Nanobody design against a TssQ family lipoprotein

The target is a TssQ family T6SS-associated lipoprotein from Achromobacter insolitus, possibly a single domain of it.

Target sequence: SEVPKYSAGRYGEVIRGVATSDALATSSKAVRIEAYKLQAFSYCVSKYPQLCEDSFARILALDPTFELAPNEAGHPVWGPVFQRARAQATK

Starting nanobody, numbered sequentially along the chain: DVQLVESGGGVVQPGGSLRLSCVASGYISSIYLMGWYRQAPGKEREKVAHIYPPNFTDYADSAKGRFTISRDESKNTVYLQMNSLRPEDTAAYYCRARGGFRSRGYWGQGTLVTVSS

Modelled complex:
């Protein structure tokens, strides 16, 4: 079926790969967190901010101390979304 | 836990159509991926279709162009519309649900589809 063509093929492939991969679902916590971060980025730049925020929330449920790298944290699209997810996780 | 109950199977002639439904209940907030699989006698269970947020879909080659997965979130139901059915589509069809993060996967009991003249 249709990959999200509006978000460039790379982002849609990340979203599909993370969503449907059985191998990823049984991978280590560290591997899953990295994948879910890329999924969050992909949802955010594809203009799905609630799904982006949900993806970050899932990461924080796995690792409440998770932080974006310094070169990621300032991004104008996903940076604020991550801050919102972190604020919700500390409530 | 999550319970999945399929319905809509039956006997249909080649070229016919069926619509399968799968109603989810229980702890459904944990579900991210839903889909349909099928198993013909003597064969391994195989993917037919997946649906994942926001409503993106993924199909096995054998289903493309003929089958459509969709869902109605207000009813916690996923559907498989099967058109142009062929004898090789004869199988037990199973609903599957899984979380996006290392959560338990769930299977329905299956619904039989028989395509024969």

All structures and binding effects here are computational predictions, and none comes from an experiment.

The first design carries Tyr59Ser in the binder's CDR2 and is predicted to be tolerated, scoring about level with the starting sequence. Neither the tyrosine nor the serine holds a lasting contact with the target, which probably explains why the ring can go. The starting sequence remains the template, the best design so far, on which each new design is built.

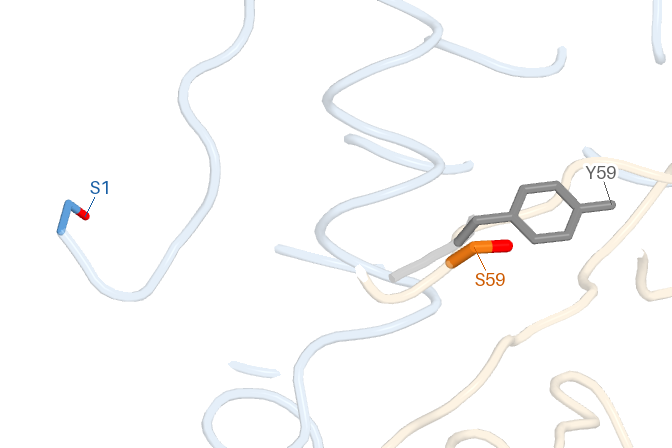
Close-up of Tyr59Ser with target Ser1; in the close-ups, the old side chain is gray, the new one orange and the target's residues blue. In every panel, a dashed line is a polar contact in that particular model; the discussion ignores those that don't recur across predictions.

Tyr52Ile, also in CDR2, is predicted to be very damaging. The tyrosine lies against a helical patch of the target formed by Ile15, Arg16, Ala19 and Thr20. With isoleucine, the complex has no reliable predicted arrangement. A short, branched side chain probably cannot cover the surface that the flat ring spans.

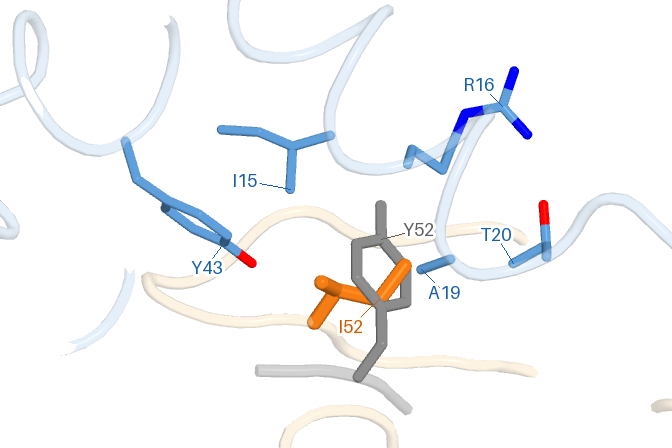
Tyr52Ile beside target Ile15, Arg16, Ala19, Thr20 and Tyr43.

Arg98Ala, in CDR3, scores far below the template. The arginine forms a salt bridge with target Asp22 and a hydrogen bond to the backbone of target Ala19. Alanine can supply neither, and the binder's placement becomes uncertain, suggesting that this arginine anchors the loop.

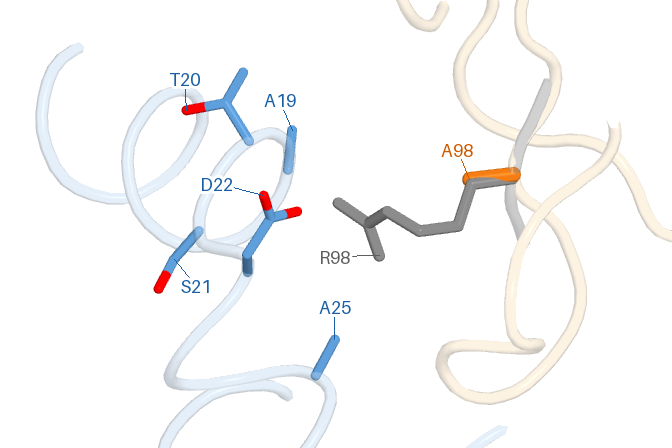
Arg98Ala laid onto the template's pose, with target Ala19 to Asp22 and Ala25.

The next design pairs Leu33Tyr in CDR1 with Thr57Asn in CDR2 and is predicted to bind much worse. Leu33 rests against target Thr20, while Thr57 has no regular partner. The variant cannot be placed with confidence. Crowding by the larger ring near Thr20 is plausible, but the two mutations are not separated.

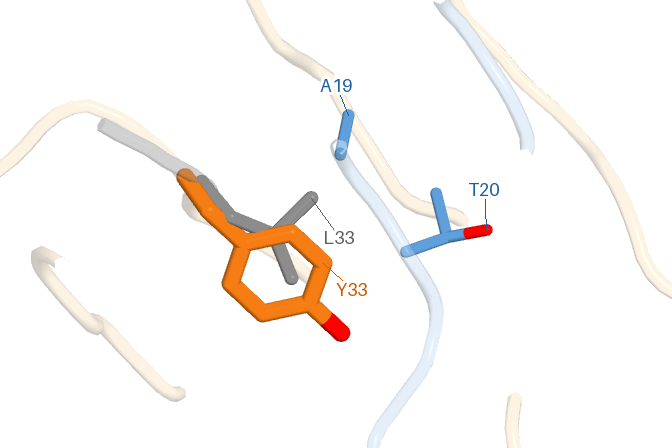
Leu33Tyr laid onto the template's pose, with target Ala19 and Thr20.

Phe56Trp together with Arg98Lys is expected to hurt badly. In the template, CDR2's Phe56 sits against target Ile15 and Tyr48, and the variant yields no dependable complex. Tryptophan is bulkier, while lysine keeps the positive charge but lacks arginine's broad hydrogen-bonding group. Either could be responsible.

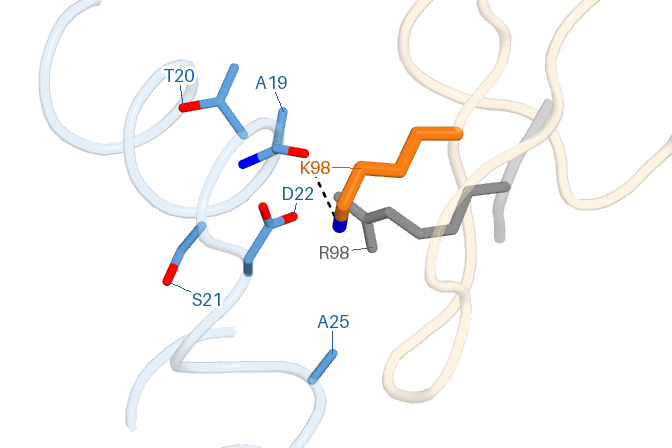
Arg98Lys with target Ala19 to Asp22 and Ala25.

Tyr59Ile scores about the same as the template, which stays unchanged. Like tyrosine and serine, isoleucine makes no persistent contact with the target. Aromatic, small polar and branched side chains all fare alike, so this position appears to contribute little to the interface.

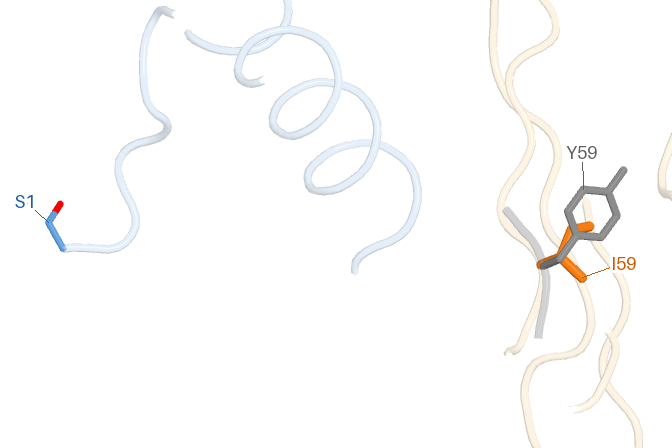
Tyr59Ile with target Ser1.

Combining Phe56Val with Arg98Ile is predicted to be damaging. Val56 still touches target Ile15 and meets Arg16 in place of Tyr48, while Ile98 gives up the arginine's links to Ala19 and Asp22. The binder shifts. Its Tyr32 loses target Ala19 and a hydrogen bond to Tyr43, and its Tyr52 loses Arg16. New contacts, from binder Tyr32 to Leu51, Pro53 to Tyr48 and the Thr57 backbone to Arg16, apparently do not compensate. A complex can thus still be modelled without Arg98, though each mutation's share of the loss is unknown.

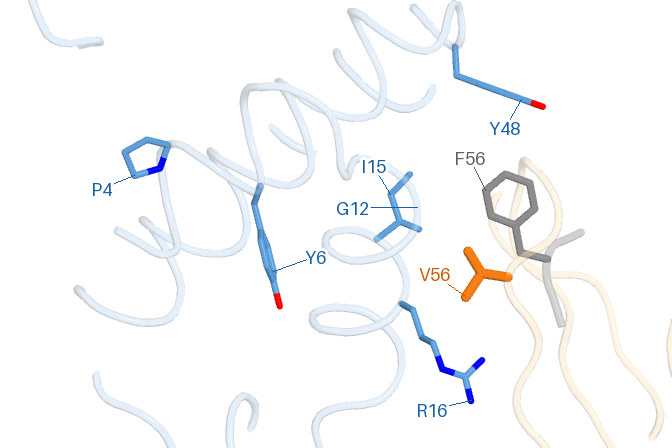
Phe56Val among target Pro4, Tyr6, Gly12, Ile15, Arg16 and Tyr48.

Arg96Tyr with Arg98Ser, both in CDR3, scores far below the template. Each arginine forms a salt bridge with target Asp22, and both replacements are neutral. No trustworthy binding mode emerges, consistent with that acidic residue needing a positive partner, although the cost of losing Arg96 alone is not established.

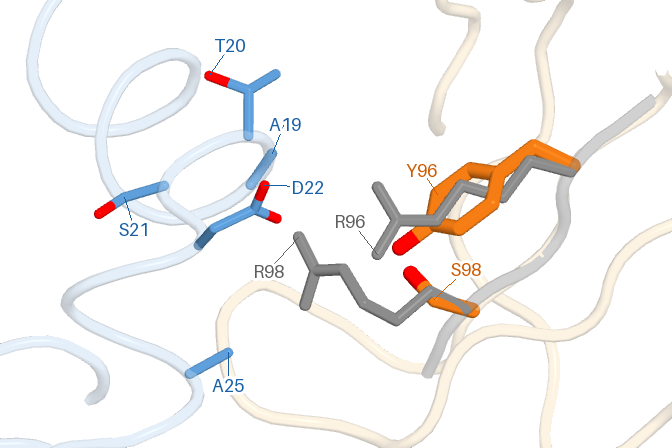
Arg96Tyr and Arg98Ser laid onto the template's pose, with target Ala19 to Asp22 and Ala25.

Arg102Glu, further along CDR3, is predicted to be advantageous. The binder's arginine sits close to target Arg32, placing like charges together. Glutamate only grazes target Ala25 and forms no salt bridge, so the gain may come from relieved repulsion or from the accompanying shift in pose. Binder Phe101 leaves target Tyr36 and gains Ala61, Ser103 meets target Thr26, and binder Tyr32 loses its hydrogen bond to Tyr43. This design becomes the template.

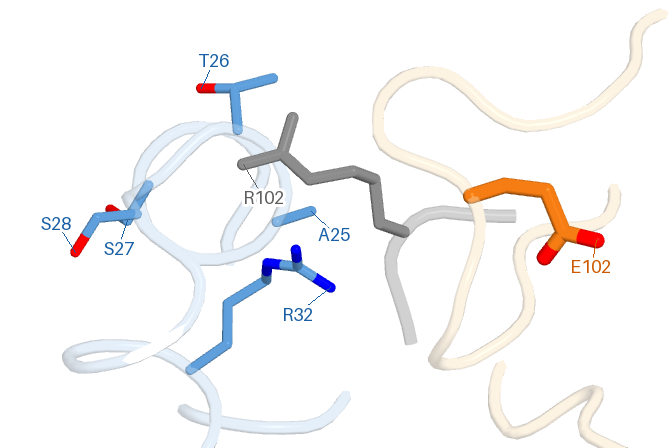
Arg102Glu beside target Ala25 to Ser28 and Arg32.

On that template, Tyr52Phe is predicted to bind worse. Phenylalanine keeps the contacts with target Ile15, Arg16, Ala19 and Thr20, though nearby binder Phe56 loses target Tyr48. The missing hydroxyl has no identified hydrogen bond, so the contacts explain the decline only in part. A ring alone seems not to replace tyrosine fully.

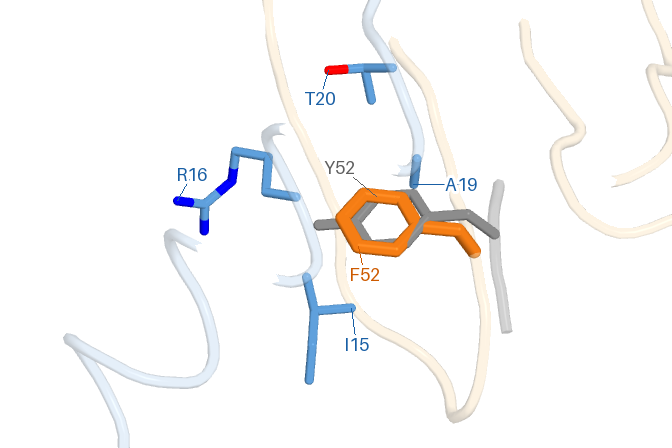
Tyr52Phe against target Ile15, Arg16, Ala19 and Thr20.

Arg98Tyr is expected to hurt severely. In the current template, the arginine bonds to the backbones of target Ala19 and Ser21, pairs with Asp22 and leans on Ala25. Tyrosine leaves the docking unresolved. It offers bulk and a hydroxyl, but presumably cannot reproduce a network built around a charged guanidinium group.

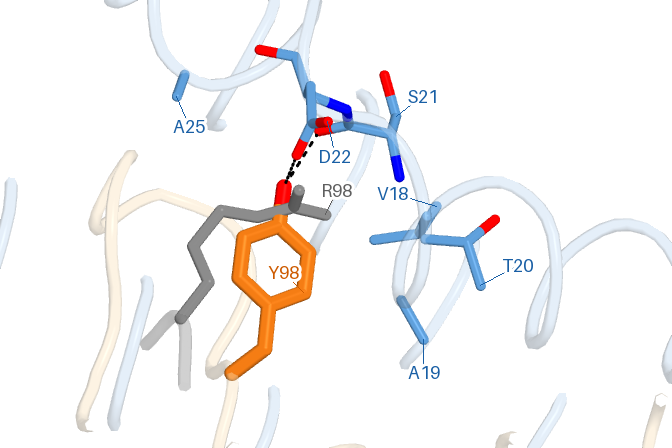
Arg98Tyr with target Val18 to Asp22 and Ala25.

Leu33Lys scores far below the template. Leucine provides a compact nonpolar contact with target Thr20, and with lysine no convincing complex is found. Burying a charged group in that spot would be costly, which may account for the result.

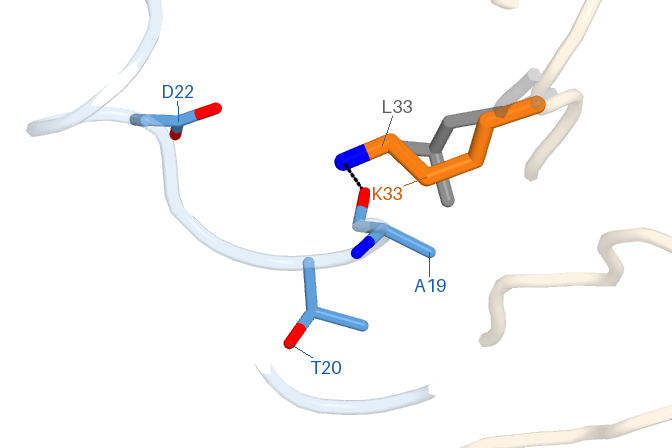
Leu33Lys near target Ala19, Thr20 and Asp22.

The design with Tyr52Leu and Arg98Glu is predicted to be highly damaging, and its position on the target is uncertain. Leucine removes the ring covering the target helix from Ile15 to Thr20, and glutamate puts a negative charge where arginine pairs with target Asp22. Other single mutations at both positions already fare poorly, so both may contribute.

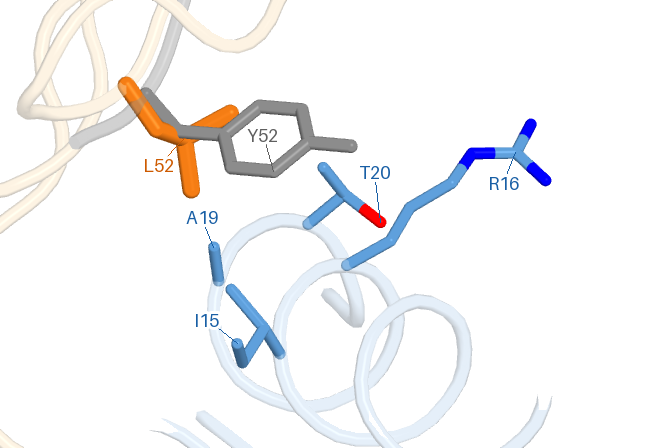
Tyr52Leu laid onto the template's pose, with target Ile15, Arg16, Ala19 and Thr20.

Pro53Tyr, in CDR2, is predicted to bind far worse. The proline nestles against target Leu51 while its backbone accepts a hydrogen bond from target Tyr43. The tyrosine variant settles into no credible arrangement. A large ring may not fit here, and losing proline's rigidity could also reshape the loop.

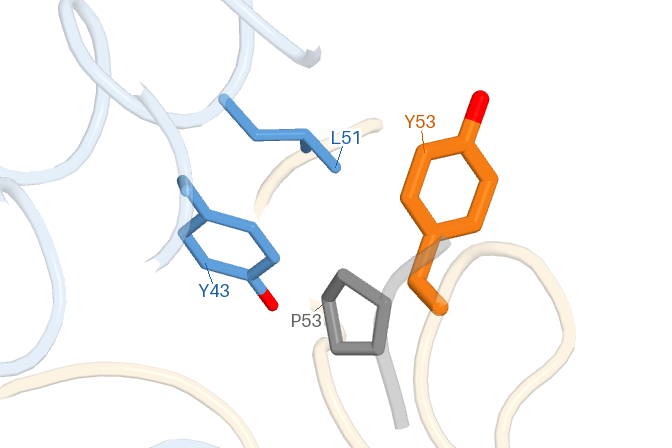
Pro53Tyr with target Tyr43 and Leu51.

Phe101Tyr and Ser103Arg, made together in CDR3, score far above the template. Phe101 contacts target Ala61 and Leu62, whereas Tyr101 lies against Arg58 and Ala61. Ser103 only rests on target Thr26, but the longer Arg103 also hydrogen-bonds to the backbones of Thr26 and Ser27 and lies along target Arg32, despite their like charges. Elsewhere, binder Asp58 gains contact with target Arg16, and the backbone hydrogen bond of binder Gly100 switches from target Tyr36 to Arg58. The added bonds plausibly outweigh the repulsion, but neither mutation can be credited alone. Both are carried into the new template.

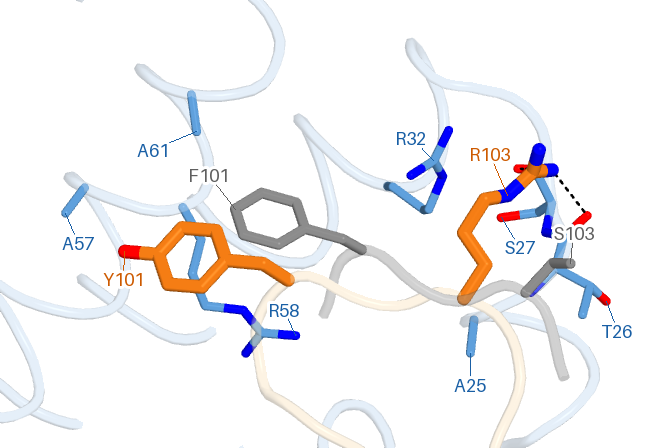
Phe101Tyr and Ser103Arg with target Ala25 to Ser27, Arg32, Ala57, Arg58 and Ala61.

Gly105Asp, near the end of CDR3, is expected to hurt considerably. Glycine has no stable contact with the target, while aspartate brings a negative charge toward target Asp22. Binder Tyr32 loses its hydrogen bond to Gln39, His50 loses Thr20 and Tyr52 loses Ile15. In exchange, binder Ser30, Tyr32 and Leu33 gain target Arg58, Tyr36 and Ala19, respectively. Repulsion or reduced loop flexibility could underlie this rearrangement.

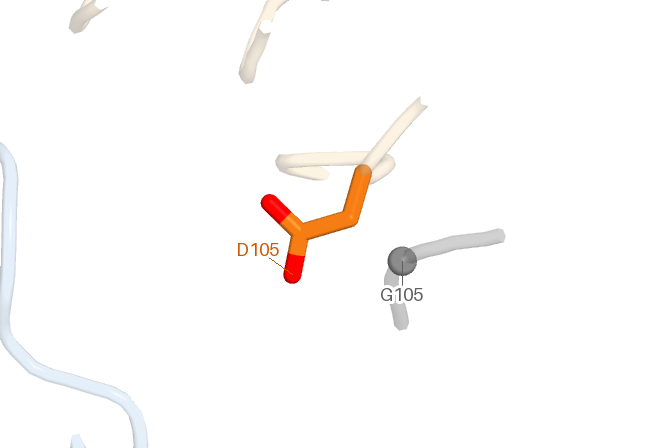
Gly105Asp, with no target residue close enough to be drawn.

Tyr32Phe in CDR1, combined with Tyr101Ala in CDR3, is predicted to bind much worse. Binder Tyr32 lies against target Ala19 and Arg58 and hydrogen-bonds to Gln39 and Arg58, but phenylalanine keeps no steady contact. Ala101 gives up the ring's contacts with Arg58 and Ala61 and merely brushes target Arg32 and Leu62. Both mutations remove partners of target Arg58, and their effects cannot be told apart.

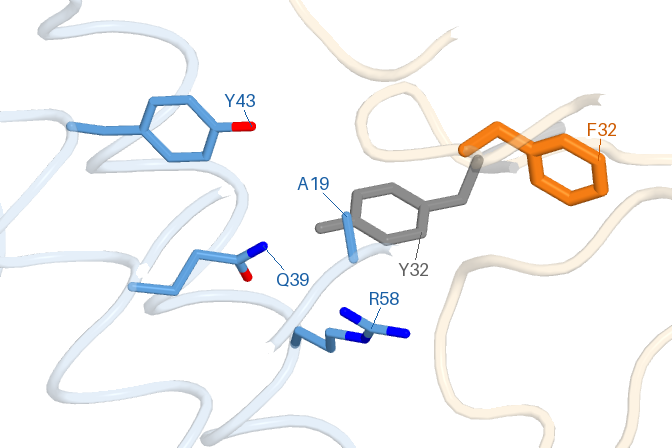
Tyr32Phe with target Ala19, Gln39, Tyr43 and Arg58.

Gly100Asp, in CDR3, scores below the template. Aspartate lies against target Arg58 and forms a salt bridge with it, but the glycine's backbone hydrogen bond to that residue disappears, and binder Arg103 no longer rests on target Thr26. An attractive charge pair apparently does not repay the disturbance to the loop.

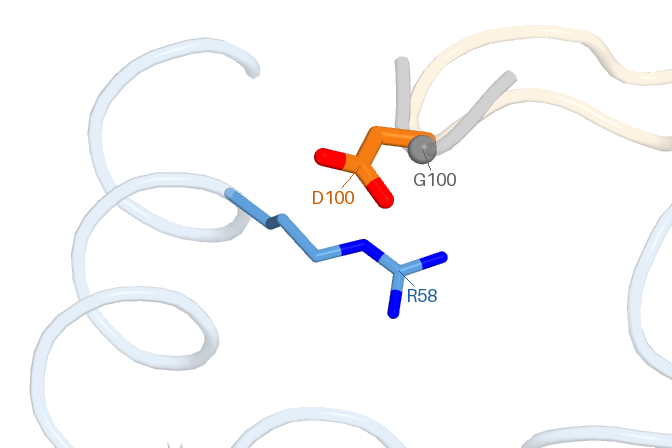
Gly100Asp with target Arg58.

Gly100Thr is predicted to be damaging. Threonine keeps the backbone hydrogen bond to target Arg58 and adds side-chain contact, so the contacts do not explain the drop. Since aspartate also fares worse, the loop may prefer a backbone shape that glycine adopts most easily.

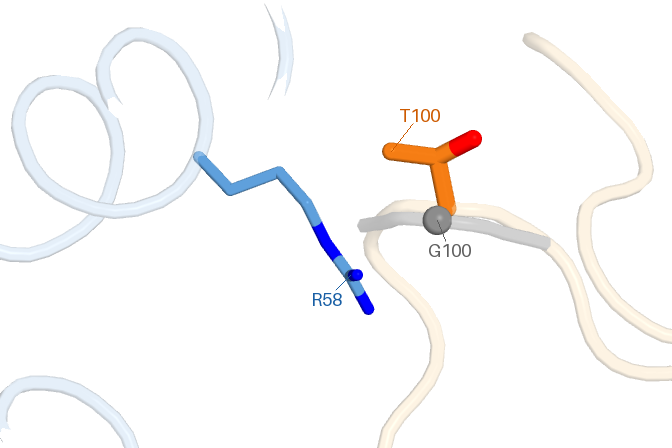
Gly100Thr with target Arg58.

The best design overall carries Phe101Tyr, Arg102Glu and Ser103Arg. It is predicted to bind far better than the starting nanobody, and its interface is modelled with confidence.

Final sequence: DVQLVESGGGVVQPGGSLRLSCVASGYISSIYLMGWYRQAPGKEREKVAHIYPPNFTDYADSAKGRFTISRDESKNTVYLQMNSLRPEDTAAYYCRARGGYERRGYWGQGTLVTVSS

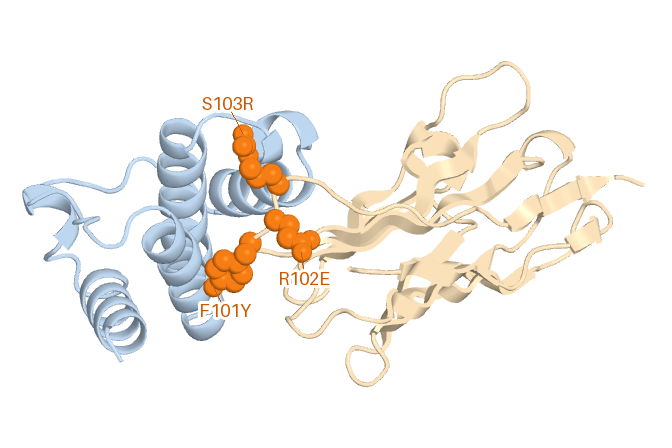
The whole final complex, with the target pale blue, the binder pale orange and the side chains that differ from the start as orange spheres.

The predictions favor a binder that covers the target helix from Ile15 to Thr20 with tyrosine at position 52 and leucine at 33, and meets target Asp22 with arginine at 98. Proline suits binder position 53, beside target Tyr43 and Leu51. Binder Arg96, Phe56 and Tyr32 also carry the modelled interface, through charge pairing, aromatic contact and hydrogen bonding respectively, although each is changed only alongside another mutation. His50, Pro54 and Asp58 add contacts but are untested.

The predicted gains lie in CDR3, with glutamate in place of arginine at 102, and with tyrosine at 101 and arginine at 103 as a pair that reaches target Arg58, Ala61 and the backbone around Thr26. Position 59 accepts varied side chains without benefit. The predictions argue against replacing Arg98 or Tyr52, a charge at 33, a large ring at 53, an acidic residue at 105, and trading Gly100 for a side chain, even one that adds contact with the target.